# Side-chain preferences of a minibinder against a Chlamydiota protein-tyrosine-phosphatase

A loop tryptophan, the only tryptophan in the target sequence, was the most distinctive residue of this site on a protein-tyrosine-phosphatase from Chlamydiota. It lay between an aspartate and a histidine, facing a three-helix minibinder of 67 residues.

Target sequence: MKTVRVMFVCMGNICRSPAAEGILKHLAQNESLSLHVESCGVGDWHVGQAPDRRIQEASKARGIVLTSRAQQFQKDFFDHFDYILVADKEVLKFLYQYARTPEYKAKIALMTEFSSLYKGQDVPDPYYQPGGAFELVLDMLEESCEGLLNHIRNKEGVT

Starting binder: QSEADRIMAAYDLEELRLQVEFFERHLGRIESEGLMRTDGSRASFEAARAWYAKYLARYLEVRAAEQ

Structure prediction before any mutation:
């Protein structure tokens, strides 16, 4: 009924936040929920780029296609999104400094906030890591997005 | 003007200072930890450094105008 608007945020918007966007869109596919999902980065140096090939390949192996193009975080997102979910505590602290009101601050949480397994943990940055790290990131984000979707269903009164 | 320029122009002096400080620390950590191990990661670091330089220049411009 009401469209719920979710923004995933990481540093560069080429690994973690595109994966989170793709996963949540995938999990919500064929659901009756009305979701609007985007991702962005704190910095601008990847703007316009597709997600990192390594995260694209790992996601595709799980049946998840990443279609985002990198964009930079904007302060207006505090007005336009219901959830602003960040990859790690450093980004969390950074965005908290720009959230001018308690209402804006209340929108900010870790991507892992709704995960029973990973709540309160950073999603590690796989960009600089050789092998293996991309699978861990996807494991964490799948579990986190499943928890988020359940939270949204319960909050929106879908029973 | 580019979307990136519009985004930067929307930040006030204190917000620009926070951007500059955050990314200075971020870039310093990448450098000190030797994380630029490939041509791709080196290119990404250089792009992030250019972004930092742009924000630093804007911060200094706004600071001077407010004095």

The binder's second and third helices met at this residue, target Trp45, and the second also ran along target Phe94 and Tyr98. All structures were computed, and every verdict on binding was a prediction rather than a measurement. Each mutant was made from, and compared with, the best design so far, termed the incumbent.

1. L18Y was predicted to weaken binding greatly. Leu18, in the binder's second helix, had rested against target Gln97 and Tyr98, whereas the mutant could not be placed reliably. A larger, hydroxyl-bearing ring probably fitted poorly against this target helix. The starting design remained the incumbent.

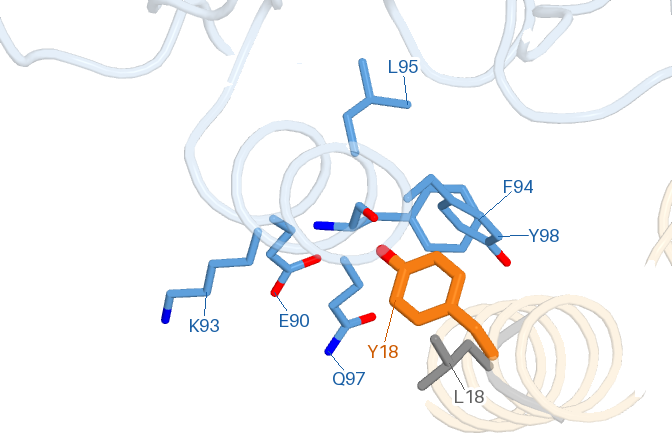
L18Y laid onto the earlier pose near target Phe94, Gln97 and Tyr98, with the old side chain gray, the new one orange and target residues blue. The close-ups each come from a single predicted structure, whose polar contacts are dashed; only those that persist from model to model count as bonds in the text.

2. With Y11M in place, the binder was predicted to outbind the incumbent by a wide margin. Tyr11, in the loop after the binder's first helix, had lain against target Lys75 and Tyr98; methionine only grazed target Gln72 and Tyr98. Elsewhere, binder Gln19 gained a hydrogen bond to the backbone of target Val42, and binder His26 and Ser44 engaged target Trp45, although binder Ala10 and Phe23 lost contacts. The benefit may therefore have been indirect, with removal of the ring letting the helices settle differently. Y11M was carried forward.

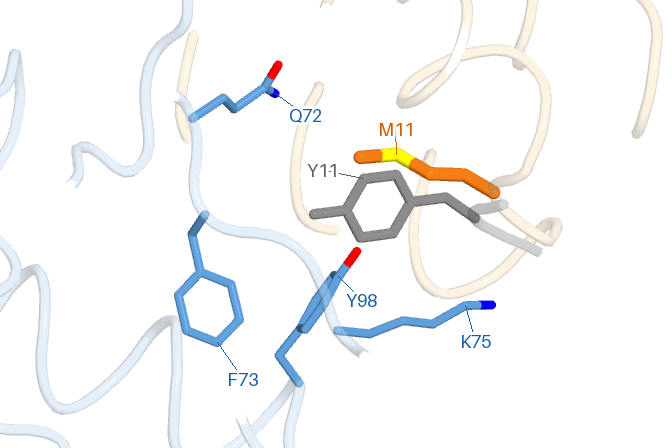
Y11M beside target Gln72, Phe73, Lys75 and Tyr98.

3. Against the incumbent, the Y55K mutant lost heavily on predicted affinity. Tyr55, in the binder's third helix, had hydrogen-bonded to target Gln72, and no dependable complex emerged with lysine. The rigid ring may have positioned its polar tip as a flexible chain could not.

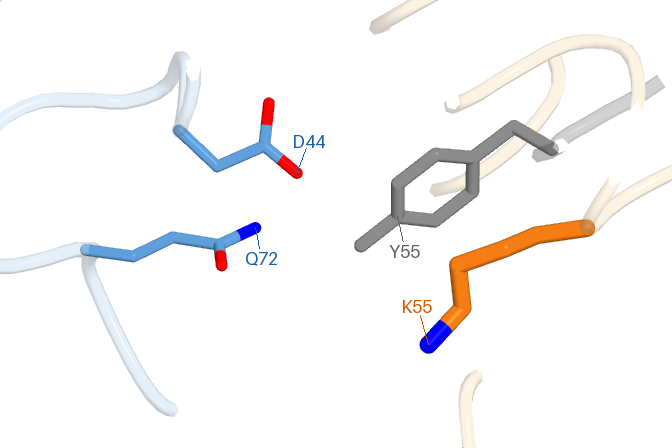
Y55K superimposed on the earlier pose, with target Asp44 and Gln72.

4. Introduced into the incumbent, S44A produced a large loss in modelled binding. Ser44, in the binder's third helix, had hydrogen-bonded to target Trp45 and His46 while touching target Tyr127. Alanine merely packed against target Met11 and Trp45, suggesting that the small hydroxyl had helped anchor the helix to the tryptophan loop.

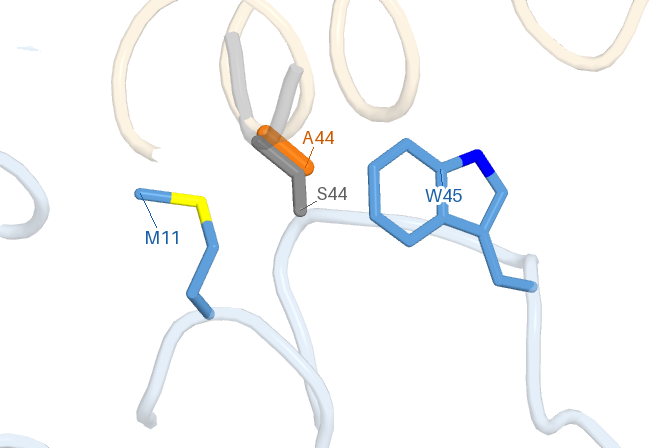
S44A near target Met11 and Trp45, with the old binder laid onto the new pose.

5. When E15Q was applied, predicted binding fell sharply. Glu15, in the binder's second helix, had formed salt bridges with target Lys75 and Arg100 and leaned on target Tyr98. The mutant's placement was uncertain. Since glutamine preserves the shape of glutamate but not its charge, the charge was probably what mattered.

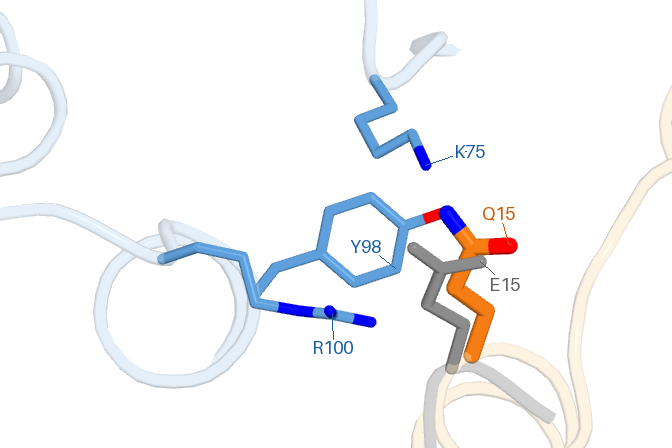
E15Q with target Lys75, Tyr98 and Arg100.

6. F22Y markedly weakened computed binding. Phe22, midway along the binder's second helix, had nestled among target Met11, Val42, Trp45 and Phe94. Tyrosine exchanged target Trp45 for Glu90, and binder Ser44 lost its hydrogen bond to that tryptophan. New packing by binder Phe23 and Ala47 did not compensate. A plausible cause was the cost of placing a hydroxyl in largely nonpolar surroundings.

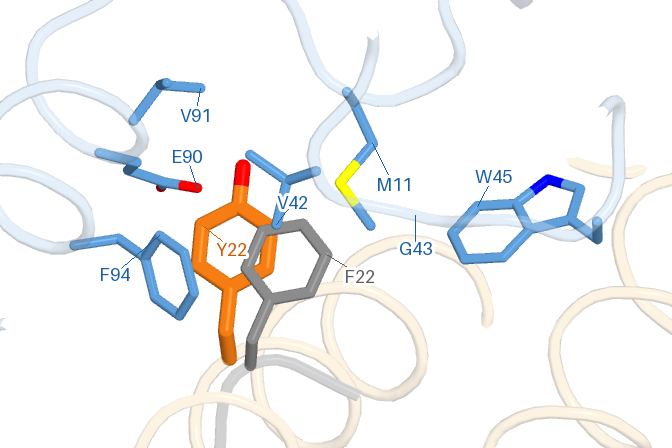
F22Y among target Met11, Val42, Trp45, Glu90 and Phe94.

7. With E15K in place, the binder was predicted to fall far short of the incumbent. No trustworthy pose was obtained. The mutation put a positive charge where glutamate had paired with target Lys75 and Arg100, so repulsion may have compounded the loss of the salt bridges.

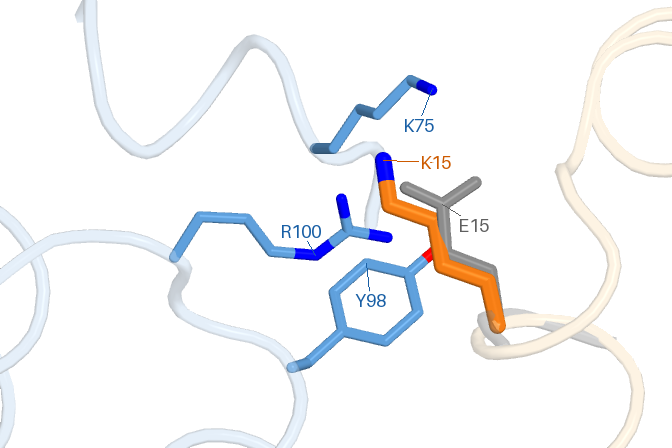
E15K overlaid on the earlier pose, beside target Lys75, Tyr98 and Arg100.

8. Against the incumbent, the H26M mutant lost substantially on expected affinity. In the binder's second helix, histidine and methionine both touched target Met11 and Trp45, so the contacts did not explain the result. A flat ring may simply have complemented this surface better.

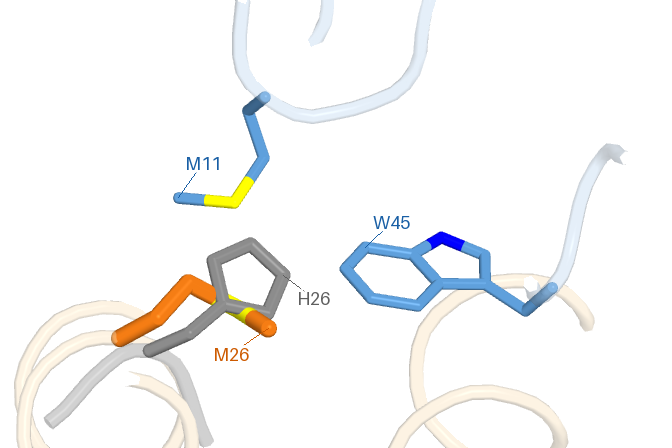
H26M next to target Met11 and Trp45.

9. Introducing Y55N produced a steep loss in predicted binding. The mutant had no reliable pose to compare with the hydrogen bond from binder Tyr55 to target Gln72. Asparagine can form such bonds but is much shorter; together with the lysine mutant, this implied that polarity alone could not replace the ring's reach and shape.

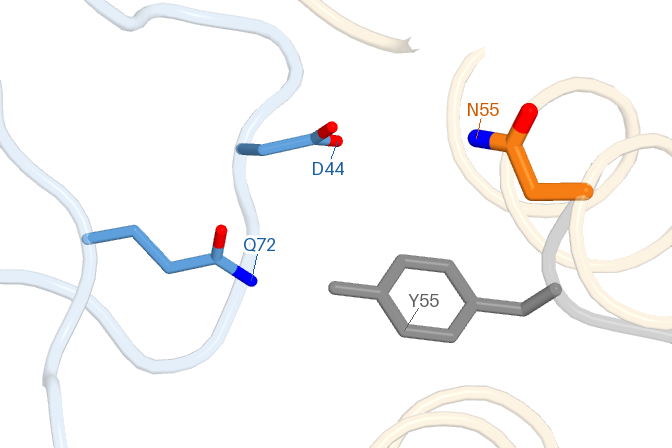
Y55N with target Asp44 and Gln72.

10. When L18N was applied, modelled binding dropped severely. In the incumbent, binder Leu18 contacted target Phe94, Gln97 and Tyr98, while the asparagine mutant found no convincing position. A small polar amide was presumably a poor partner for this aromatic patch.

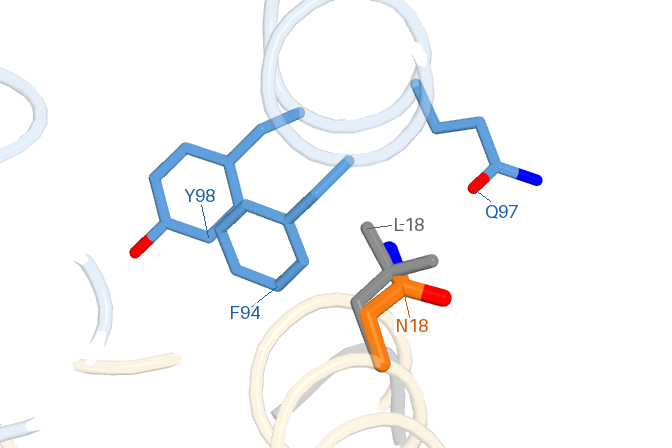
L18N laid onto the earlier pose, with target Phe94, Gln97 and Tyr98.

11. E3D was predicted to weaken binding considerably. Glu3, in the binder's first helix, had hydrogen-bonded to target Gln74, but aspartate made no persistent target contact. The charge was unchanged, so shorter reach or aspartate's lower helix propensity may have been responsible.

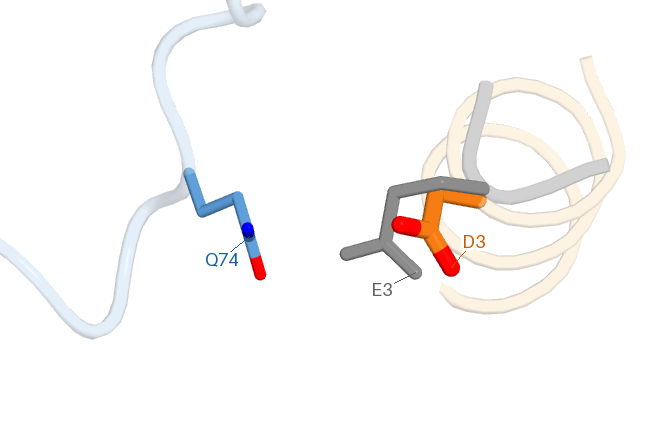
E3D and target Gln74.

12. With A47I in place, the binder greatly underperformed the incumbent in predicted binding. Ala47, in the binder's third helix, had only brushed target Trp45, and isoleucine left the complex poorly defined. Light contact need not mean spare room, and the branched side chain may have crowded the tryptophan.

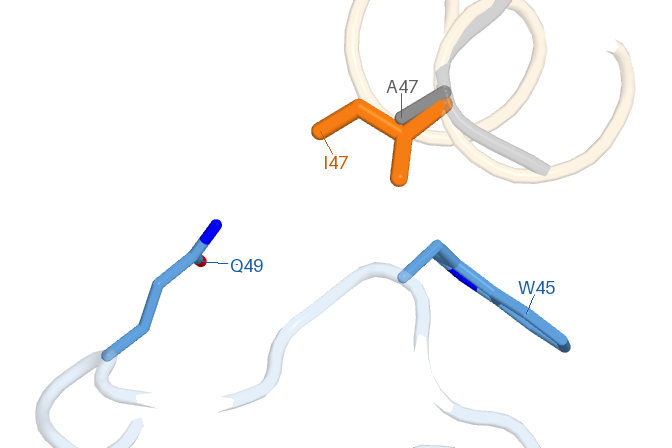
A47I superimposed on the earlier pose, near target Trp45 and Gln49.

13. L18Y, now made on the Y11M background, lost heavily to the incumbent on computed affinity. Leucine's packing against target Phe94, Gln97 and Tyr98 gave way to an uncertain pose. Read alongside the asparagine mutant, this suggested a preference for a medium-sized nonpolar side chain.

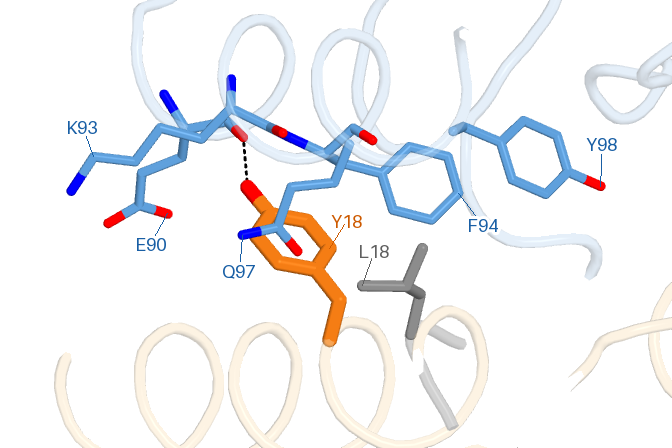
L18Y with target Glu90, Lys93, Phe94, Gln97 and Tyr98.

14. Introduced into the incumbent, A4P produced a gain in predicted binding. Binder Ala4 had scarcely reached target Asp44 and Gln72, whereas proline sat against target Asp44 and Val47. Proline disrupts the middle of a helix but is often tolerated in the first turn, where its ring here probably added useful packing. The mutation joined Y11M in the incumbent.

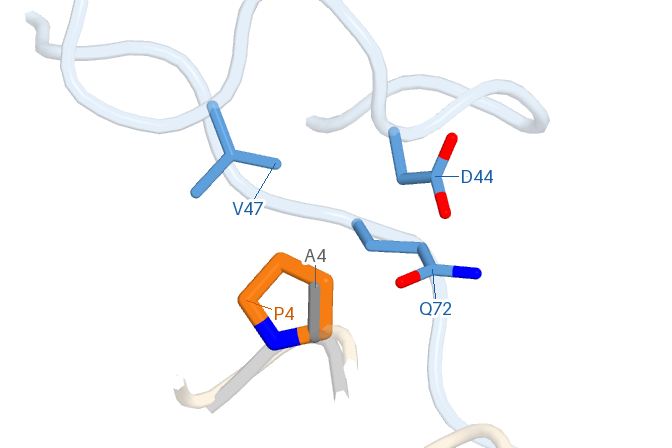
A4P beside target Asp44, Val47 and Gln72.

15. When W51R was applied, modelled binding went up. In the incumbent's third helix, Trp51 had lain against target Asp44 and Trp45; arginine kept both contacts and added a salt bridge to the aspartate. Binder Tyr55 also gained a hydrogen bond to target Asp44, and binder Ala47 closed onto target Trp45. Better polar pairing around the aspartate probably helped. Binder Glu3 lost its hydrogen bond to target Gln74, suggesting that this bond was not indispensable. W51R was retained.

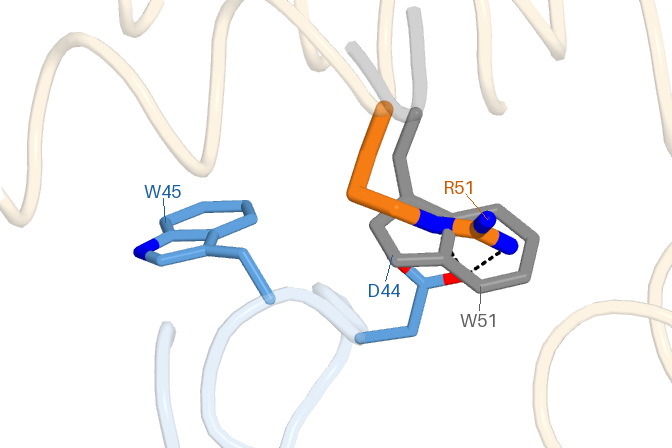
W51R with target Asp44 and Trp45.

16. R51H had no appreciable effect on predicted binding. Histidine preserved the packing against target Asp44 and Trp45 and replaced the salt bridge with a hydrogen bond. Binder Tyr55 lost its bond to target Asp44, while binder Glu3 and the backbone of binder Ala10 regained theirs to target Gln74 and Lys75, respectively. Either a hydrogen bond to the aspartate sufficed, or these shifts offset one another. The incumbent kept arginine.

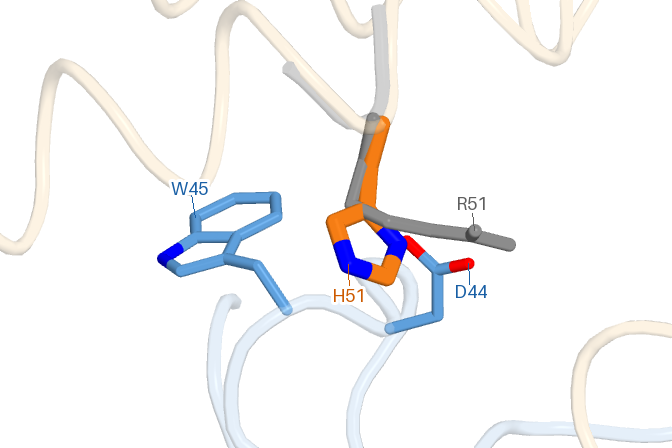
R51H alongside target Asp44 and Trp45.

The best design overall was A4P+Y11M+W51R, which ranked far above the start and had a confidently predicted interface.

Final binder: QSEPDRIMAAMDLEELRLQVEFFERHLGRIESEGLMRTDGSRASFEAARARYAKYLARYLEVRAAEQ

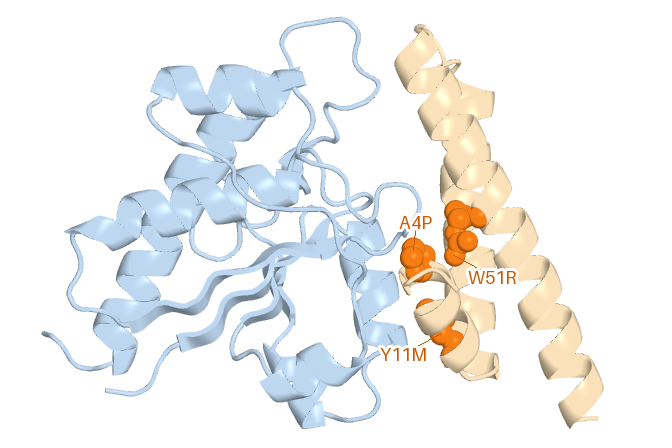
The whole final complex, with the target pale blue, the binder pale orange and the side chains of A4P+Y11M+W51R as orange spheres.

The predictions favored a closely fitted core on the binder's second helix: leucine at 18 against target Phe94 and Tyr98, phenylalanine at 22 against target Met11 and Val42, and histidine at 26 beside target Trp45. Around it they favored specific polar partners, namely glutamate at binder position 15 for target Lys75 and Arg100, serine at 44 for target Trp45 and His46, and tyrosine at 55 for target Gln72. Binder position 51 did best with arginine or histidine, each able to pack on target Trp45 while bonding to target Asp44. Nearer the binder's amino terminus, proline was preferred to alanine at 4, and methionine to tyrosine at 11. The binder changes to avoid, by the same predictions, were neutralizing or reversing the charge at 15, shortening the acid at 3, placing polar groups at 18 or 22, removing the hydroxyl at 44 or the rings at 26 and 55, and adding branched bulk at 47.